Mutating an antibody Fv against a SMI1/KNR4 family protein

The target was a SMI1/KNR4 family protein from Pseudomonadota, possibly a single domain of it, and its residues carry no prefix: MSNIFLYNLPILPNGFAFPKSYVDTVKNNNIIHIEPWSFLCQDIGMSLSYYGSMLIKYTNHPLIPFAIANDQSGFFNDGYIILACFDGNDTSGDPKVYFHDYGYNGEEPSWENRYHLDNFLTWFELAKAESAQYKAERSELDLVKY

The first parent sequence was this Fv, numbered sequentially along its heavy (H:) and light (L:) chains: VH: DVQLQESGPSLVKPSQTLSLTCSVTGDDVLKEGMSWIRKFPGNRLEYMGYVNVFYMTSYNPSLKSRISITRDTSKNQYYLDLNSVTTEDTATYYCANFAALYWGQGTLVTVSA VL: DIVLTQSPATLSVTPGNSVSLSCRASQSVKNSLHWYQQKSHESPRLLIKAASQLISGIPSRFSGSGSGTDFTLSINSVETEDFGMYFCQQRKQSPTTFGGGTKLEIK

Modelled complex:
């Protein structure tokens, strides 16, 4: 209420930087398709909308969403939207990855007990493996390359 | 080679929790999720649910209020908990990878007073 | 839930003859329909994925066809090891569901 938002203000947490591995991945036009995940940076409206929602939900531990899964088949996460988010308090330059699960209705764990991955590359390798399984169900001939 | 094996009790009393373990041997299973499927007397198959590499789950809505599927990646194990069982939960229980290329041998669980 | 109806419930055949097993879905599953074999005292075995894609190691006498709501598993020149239960499964939407099965038995 006392705060106003003007589009020319910096919107990322102080000291936060997107990891080089993520930036290199999304700037490369040879984009690996990772269904059911998609990168939010391809859609300015969705990026700003979900980031705004995360700022409201997690006021003291901002999460910066970078990928979304919205599986209409219902097989992944029972069809609820889930976001992969960078830890906005992680100033290492290679931030942890947390998740926001729109299907979760339990008590929120403490941040020390909250499931997370060490960094973007760890998330990306798992997302690629899951995507290979997902694509195999949609007539792609190569199952997951193990 | 990937091999799956179910383990757990063969007899459970009504109202108790049925708990099963799926143990996995072989390379590369860590990059795939695991499903639980059961076969009732009379040869009806039911898909129970699935846990993926991110520990996310998808459950059959008919079971959602009483099922839990979890994993421990460090042990290559997957777990099924089914609460408040009745005699209608008597079935052979299987674990299988999501693509269903690998199945355990199955374990018969009888729910009886 | 998508209901899969398999017919016939039982199919008696003399080895060497060919058979077709039907699976019908209550709504379109596109090509997300899989076929399994389960012999007595064994676990299910995936035969066909995505309506028509034969799984590596499955004999070529098995084939699948169809899309949408009507699917067929065909076995050319049935062999004695082919007797058992056959199930279809849809993976189009959660929950994935199975058909009631067709028993293939010796005539």
């Amino acid at each position: 209420m006392s705060n106003i938002f003007l589009y020319n203000l910096p919107i990322l947490p102080n000291g936060f930087a997107f990891p080089k591995s993520y930036v290199d991945t999304v700037k490369n036009n040879n984009i690996i398709h990772i269904e059911p995940w998609s990168f939010l940076c391809q859609d300015i409206g969705m990026s700003l909308s979900y980031y705004g929602s995360m700022l409201i939900k997690y006021t003291n531990h901002p999460l910066i969403p970078f990928a979304i899964a919205n599986d209409q088949s219902g097989f992944f996460n029972d069809g609820y939207i889930i976001l992969a988010c960078f830890d906005g308090n992680d100033t290492s330059g290679d931030p942890k990855v947390y998740f926001h699960d729109y299907g979760y209705n339990g008590e929120e764990p403490s941040w020390e007990n909250r499931y997370h991955l060490d960094n973007f590359l760890t998330w990306f390798e798992l997302a690629k493996a899951e995507s290979a399984q997902y694509k195999a169900e949609r007539s792609e001939l190569d199952l997951v390359k193990y | 080679d990937v091999q799956l094996q179910e383990s757990g009790p063969s007899l459970v009393k009504p109202s108790q929790t049925l708990s099963l373990t799926c143990s996995v041997t072989g390379d590369d299973v860590l990059k795939e999720g695991m499903s639980w499927i059961r076969k009732f007397p009379g040869n009806r198959l039911e898909y129970m649910g699935y846990v993926n590499v991110f520990y996310m789950t998808s459950y059959n809505p008919s079971l959602k209020s009483r099922i839990s599927i979890t994993r421990d990646t460090s042990k290559n194990q997957y777990y099924l908990d089914l609460n408040s069982v009745t005699t209608e939960d008597t079935a052979t229980y299987y674990c299988a990878n999501f693509a269903a290329l690998y199945w355990g041998q199955g374990t018969l669980v009888t729910v009886s007073a | 839930d998508i209901v899969l109806t398999q017919s016939p419930a039982t199919l008696s055949v003399t080895p060497g003859n060919s058979v077709s097993l039907s699976c019908r879905a209550s709504q379109s599953v596109k090509n997300s329909l899989h076929w399994y074999q389960q012999k007595s005292h064994e676990s299910p075995r995936l035969l066909i994925k995505a309506a028509s894609q034969l799984i590596s190691g499955i004999p070529s006498r098995f084939s699948g066809s169809g899309s949408g709501t009507d699917f067929t598993l065909s076995i050319n020149s049935v062999e004695t090891e082919d007797f058992g239960m056959y199930f279809c499964q849809q993976r189009k939407q959660s929950p994935t569901t199975f058909g009631g099965g067709t028993k293939l038995e010796i005539k």

Every structure and every verdict on binding here was predicted by computer, and none was measured.

Mutant 1. L:threonine 96 was changed to valine in CDR-L3, where it rested against Phe75 in a target loop. The predicted effect was neutral, and the parent sequence stayed. Valine, similar in shape, kept the Phe75 contact, so the threonine hydroxyl probably contributed little.

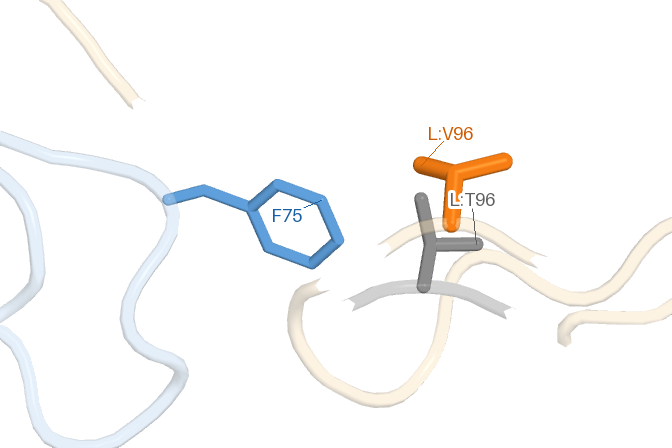
L:threonine 96 to valine beside Phe75, with the old side chain gray, the new one orange and the target blue. Only one of the repeated predictions is pictured each time, with dashes for its possible hydrogen bonds; the text follows the consensus of the predictions, so the two can differ.

Mutant 2. The mutations were H:glutamate 32 to asparagine and H:phenylalanine 98 to leucine. H:Glu32, in CDR-H1, only grazed Gln133, while H:Phe98, in CDR-H3, lay against Phe75, Gln133 and Glu137. The mutant ranked far worse and was dropped. No reliable complex emerged. Leucine may have been too small to bridge the target's loop and helix, but neither mutation was tested alone.

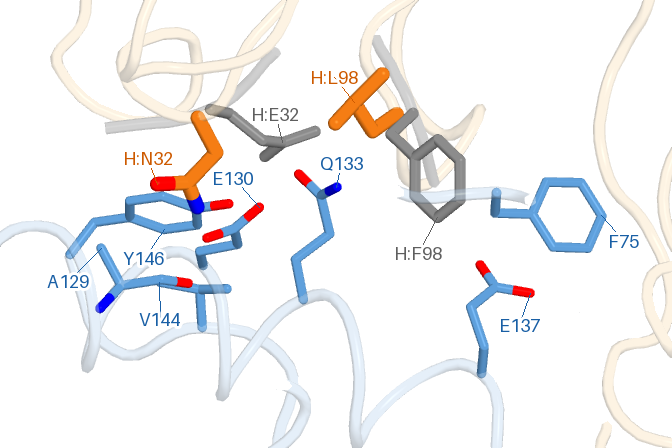
H:phenylalanine 98 to leucine and H:glutamate 32 to asparagine, overlaid on the parent's pose near Phe75, Gln133 and Glu137.

Mutant 3. CDR-H2 received H:asparagine 52 to lysine, H:valine 53 to isoleucine, H:phenylalanine 54 to histidine and H:tyrosine 59 to asparagine. H:Asn52 hydrogen-bonded to Glu130, H:Val53 touched Leu126, and the H:Tyr59 backbone bonded to Asp78. H:Phe54 sat among Trp37, Phe99, Leu117, Trp123, Leu126, Ala127 and Glu130. By the model, this mutant was much less likely to bind, and it was discarded. Its placement was uncertain. Polar histidine in a mostly hydrophobic pocket was a plausible cause, though the other mutations could have contributed.

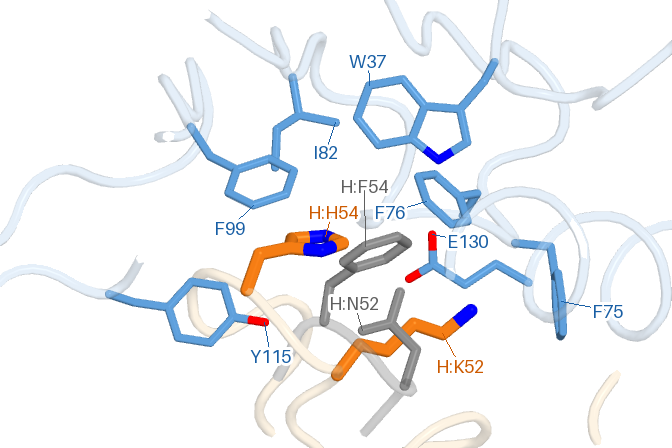
H:phenylalanine 54 to histidine and H:asparagine 52 to lysine, with Trp37, Phe99, Tyr115 and Glu130.

Mutant 4. L:serine 32 went to phenylalanine in CDR-L1, where the serine scarcely reached Glu137. The mutant ranked better and became the parent sequence. The ring packed against the helix residues Glu137 and Arg138, and the backbones of L:Arg91 and L:Lys92 gained hydrogen bonds to Arg138. The larger side chain probably filled a gap, covering the nonpolar stems of these charged residues.

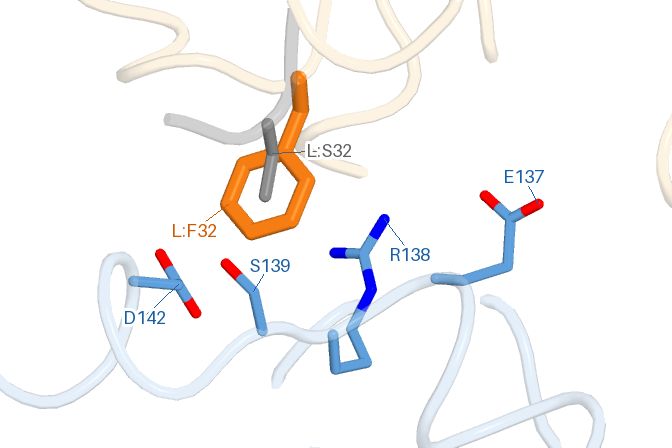
L:serine 32 to phenylalanine next to Glu137 and Arg138.

Mutant 5. H:serine 58 to lysine was combined with L:threonine 96 to valine. The serine, in CDR-H2, hydrogen-bonded to Asp78, and the threonine touched Phe75. The predicted effect was strongly negative, so neither was kept. The model could not place the Fv with confidence. Since the valine had been harmless in mutant 1, suspicion fell on lysine, which was perhaps too long for this spot despite a charge complementary to Asp78.

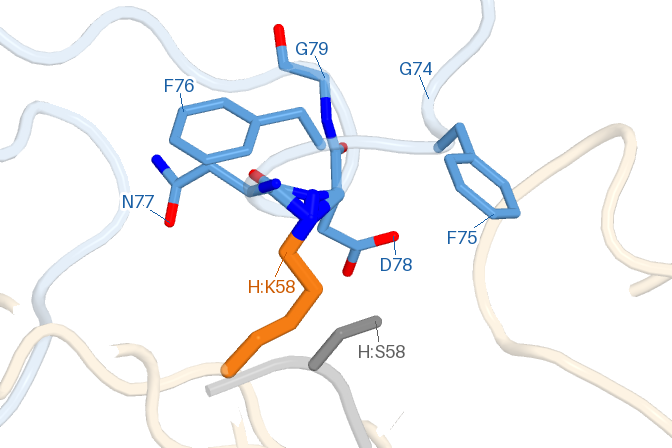
H:serine 58 to lysine by Gly74, Phe75 and Asp78.

Mutant 6. H:phenylalanine 54, the occupant of the hydrophobic pocket, was changed to isoleucine. The mutation was expected to hurt, and the parent sequence stood. Isoleucine still touched Trp37, Phe99, Leu126 and Ala127, but lost Leu117, Trp123 and Glu130. Being hydrophobic was apparently not enough: the pocket seemed to need the reach of the ring.

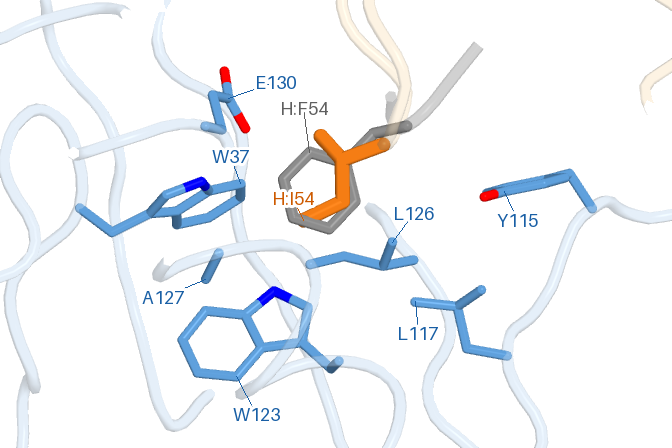
H:phenylalanine 54 to isoleucine among Trp37, Leu117, Trp123 and Leu126.

Mutant 7. H:threonine 57 to tyrosine altered a CDR-H2 residue that only brushed Asn77 and Asp78. It ranked far worse and was set aside. The H:Tyr57 backbone hydrogen-bonded to the backbones of both residues, H:Tyr50 reached Phe75, and the H:Val53 backbone bonded to Tyr115, while L:Ser94 lost its packing on Phe75. These contacts did not explain so large a fall.

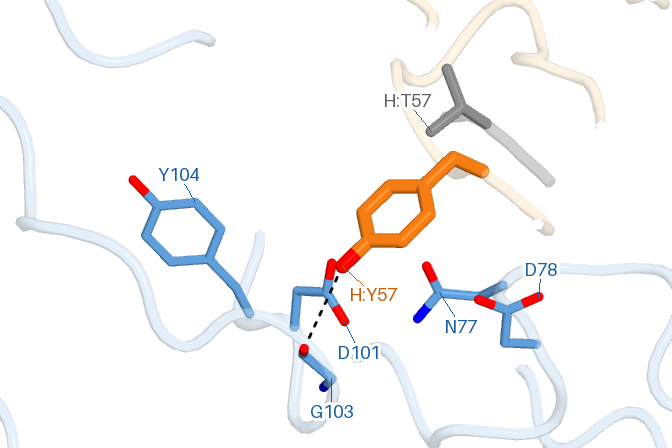
H:threonine 57 to tyrosine near Asn77 and Asp78.

Mutant 8. H:phenylalanine 54 to asparagine came with L:arginine 91 to leucine. The phenylalanine filled the pocket, while the CDR-L3 arginine formed a salt bridge with Glu137 and a backbone hydrogen bond to Arg138. Binding became far less likely, by the model, and the pair was rejected. There was no dependable structure to inspect. Putting a small amide in the pocket and removing the charge pair could each have been costly.

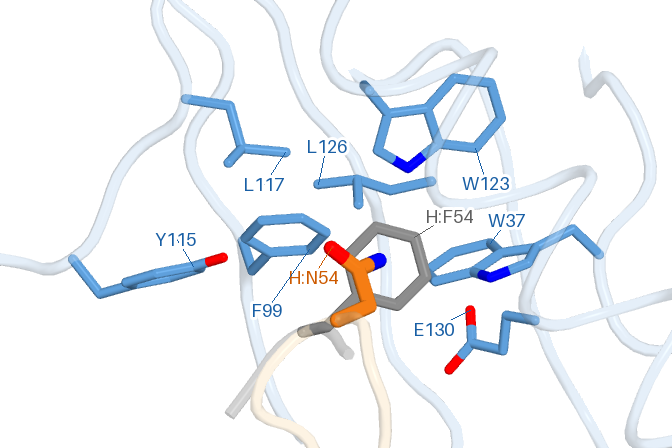
H:phenylalanine 54 to asparagine, with Trp37, Phe99, Trp123 and Leu126.

Mutant 9. The mutations were H:lysine 31 to valine and H:serine 58 to tyrosine. The CDR-H1 lysine leaned on Ala129, and the serine bonded to Asp78. Together they were expected to hurt badly, and the parent sequence was retained. The binding mode was unresolved. As in mutant 5, a large residue at H:58 may have crowded the target loop, although a cost from valine could not be excluded.

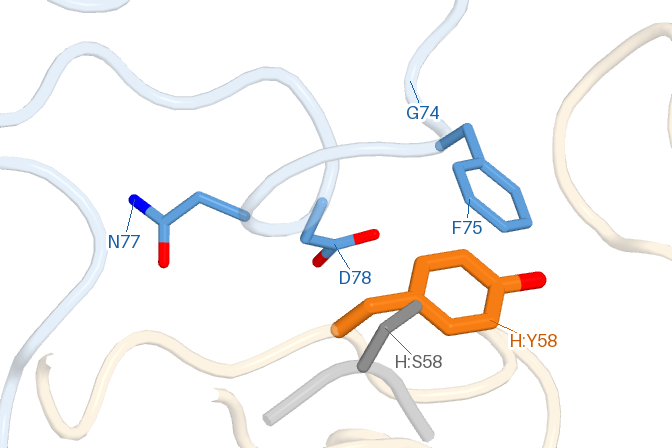
H:serine 58 to tyrosine alongside Gly74, Phe75 and Asp78.

Mutant 10. L:phenylalanine 32, which covered Glu137 and Arg138, was changed to leucine. The ranking hardly moved, and phenylalanine stayed. Leucine packed only on Arg138, and the L:Lys92 backbone bond was lost, but L:Lys30 reached Leu141 and L:Gln53 hydrogen-bonded to Glu140. Hydrophobic bulk seemed to matter more here than aromaticity.

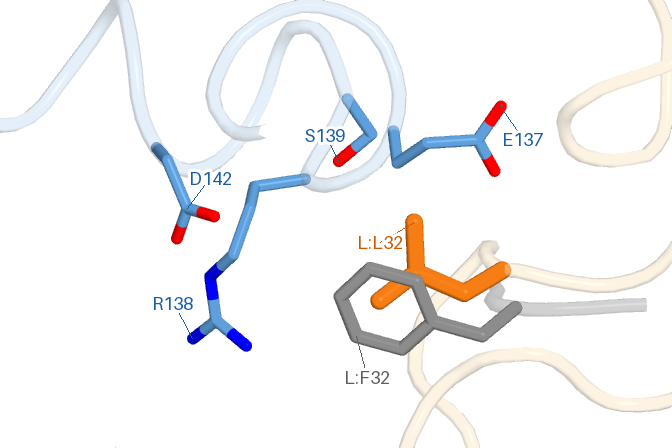
L:phenylalanine 32 to leucine beside Glu137 and Arg138.

Mutant 11. H:lysine 31 to tyrosine was paired with L:lysine 92 to tyrosine. The first lysine touched Ala129, and the second, in CDR-L3, bonded to Arg138 through its backbone. The predicted effect was negligible, leaving the parent sequence unchanged. H:Tyr31 lay against Leu126 as well as Ala129, to no evident net benefit. L:Tyr92 kept the Arg138 bond, which did not directly involve the side chain.

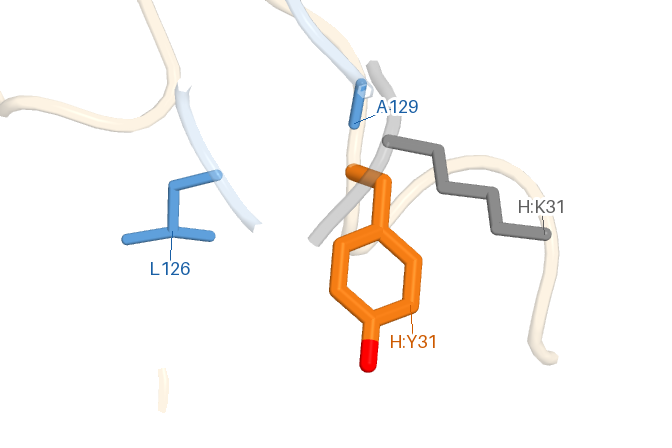
H:lysine 31 to tyrosine by Leu126 and Ala129.

Mutant 12. H:lysine 31 to tyrosine, at the Ala129 contact, was joined by L:glutamine 93 to proline in CDR-L3, where glutamine skimmed Ser73 and Phe75. This mutant ranked much worse and was not kept. H:Tyr31 touched Leu126 and proline packed on Gly74 and Phe75, but backbone hydrogen bonds vanished between L:Lys92 and Arg138, L:Ser94 and Ser73, and H:Tyr59 and Asp78. As mutant 11 had tolerated H:Tyr31, the likelier cause was rigid proline distorting CDR-L3.

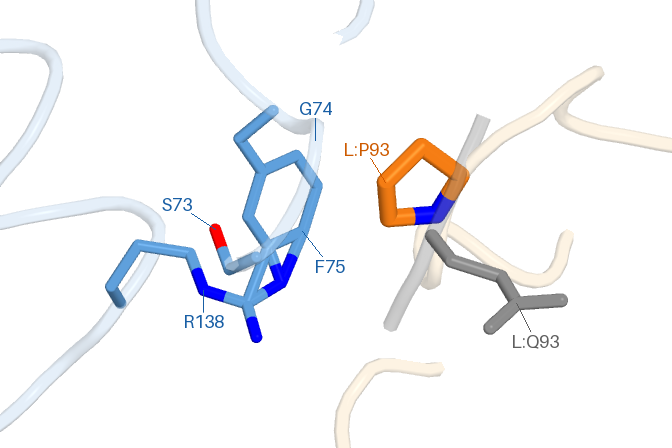
L:glutamine 93 to proline near Ser73, Gly74, Phe75 and Arg138.

Mutant 13. H:asparagine 52 went to aspartate and L:phenylalanine 32 to alanine. The asparagine lay against Glu130, and the phenylalanine against Glu137 and Arg138. The predicted effect was negative, and both were discarded. Aspartate put a negative charge near Glu130, alanine made no lasting contact, and the L:Lys92 bond to Arg138 disappeared. Repulsion, lost packing or both could have been responsible.

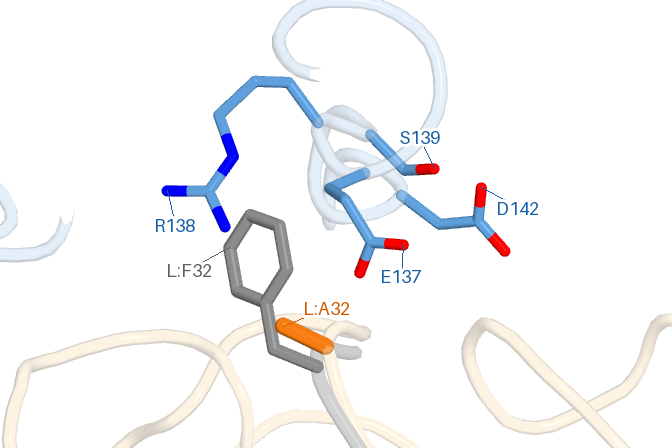
L:phenylalanine 32 to alanine, with Glu137 and Arg138.

Mutant 14. H:lysine 31 to tyrosine was combined with L:lysine 92 to leucine. As before, the lysines contacted Ala129 and, through the backbone, Arg138. The pair was expected to help, and this mutant became the parent sequence. Both contacts persisted, and H:Ser58 packed on Phe75. Mutant 11 differed only at L:92, so leucine appeared to suit that position better than tyrosine, though its contacts did not show why. Whether H:Tyr31 also helped remained open.

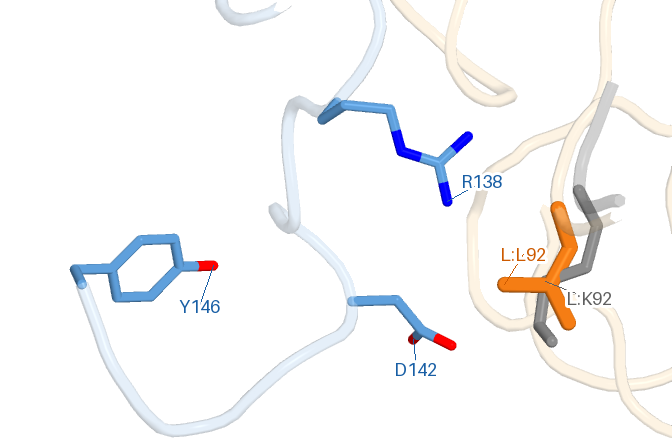
L:lysine 92 to leucine near Arg138, Asp142 and Tyr146.

Mutant 15. The mutations were H:serine 58 to histidine, H:phenylalanine 98 to tryptophan, L:asparagine 31 to arginine and L:threonine 96 to leucine. H:Ser58 bonded to Asp78 and the Gly74 backbone and, like H:Phe98 and L:Thr96, touched Phe75. H:Phe98 also met Glu137, and L:Asn31 met Leu141. The model judged binding far less likely, and none was carried forward. It found no convincing arrangement. Enlarging several side chains around Phe75 may have overfilled the site, but no single mutation could be blamed.

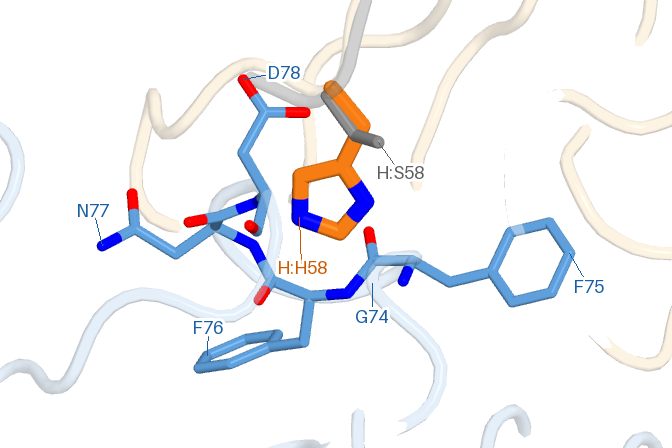
H:serine 58 to histidine, overlaid on the parent's pose by Gly74, Phe75 and Asp78.

Mutant 16. H:glutamate 32 to histidine came with H:tyrosine 55 to histidine, H:alanine 99 to serine and L:glutamine 93 to serine. H:Glu32 grazed Gln133, H:Tyr55 rested on Tyr115, H:Ala99 had no stable contact, and L:Gln93 brushed Ser73 and Phe75. The mutant ranked better and became the parent sequence. H:His32 made no lasting contact, H:His55 and L:Ser93 kept their predecessors' partners, H:Ser99 just reached Glu137, and H:Tyr31 gained Glu125. Removing a negative charge near an acidic helix may have helped, but the credit could not be divided.

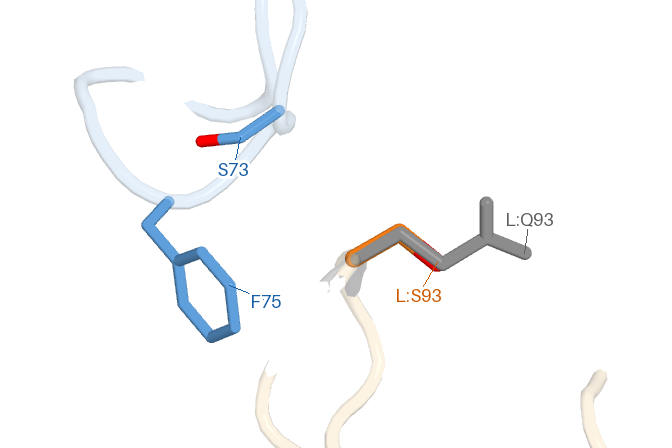
L:glutamine 93 to serine beside Ser73 and Phe75.

The best design was mutant 16, which also carried the mutations of mutants 4 and 14. It ranked far better than the starting Fv and had a confidently predicted interface. Its sequence was: VH: DVQLQESGPSLVKPSQTLSLTCSVTGDDVLYHGMSWIRKFPGNRLEYMGYVNVFHMTSYNPSLKSRISITRDTSKNQYYLDLNSVTTEDTATYYCANFSALYWGQGTLVTVSA VL: DIVLTQSPATLSVTPGNSVSLSCRASQSVKNFLHWYQQKSHESPRLLIKAASQLISGIPSRFSGSGSGTDFTLSINSVETEDFGMYFCQQRLSSPTTFGGGTKLEIK

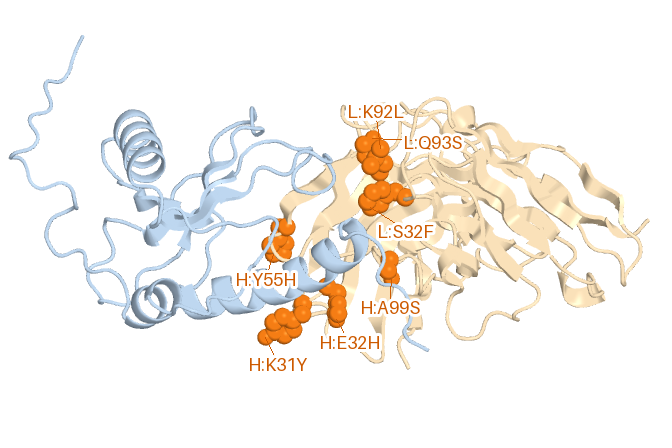
The final complex, with the target pale blue, the binder pale orange and the side chains that differ from the start as orange spheres.

The predictions favored phenylalanine at H:54, filling the pocket of Trp37, Phe99, Leu117, Trp123, Leu126 and Ala127, with H:Met56 packed nearby. Isoleucine did worse there, as did combinations containing polar replacements.

At the Ser73 to Asp78 loop, they favored a small hydrogen-bonding serine at H:58, threonine over tyrosine at H:57, and threonine or valine at L:96. Every mutant that enlarged H:58 or replaced H:Phe98 ranked far worse, though always alongside other mutations. H:Lys64 kept its salt bridge to Asp78, and H:Tyr59 and L:Ser94 held the loop through their backbones.

Along the helix, the favored design had a large hydrophobic residue at L:32 against Arg138, arginine at L:91 paired with Glu137, leucine at L:92, and tyrosine at H:31 over Glu125, Leu126 and Ala129. The predictions argued against a small residue at L:32 and, more tentatively, against a negative charge beside Glu130 or a proline at L:93, amid the backbone hydrogen bonds of CDR-L3.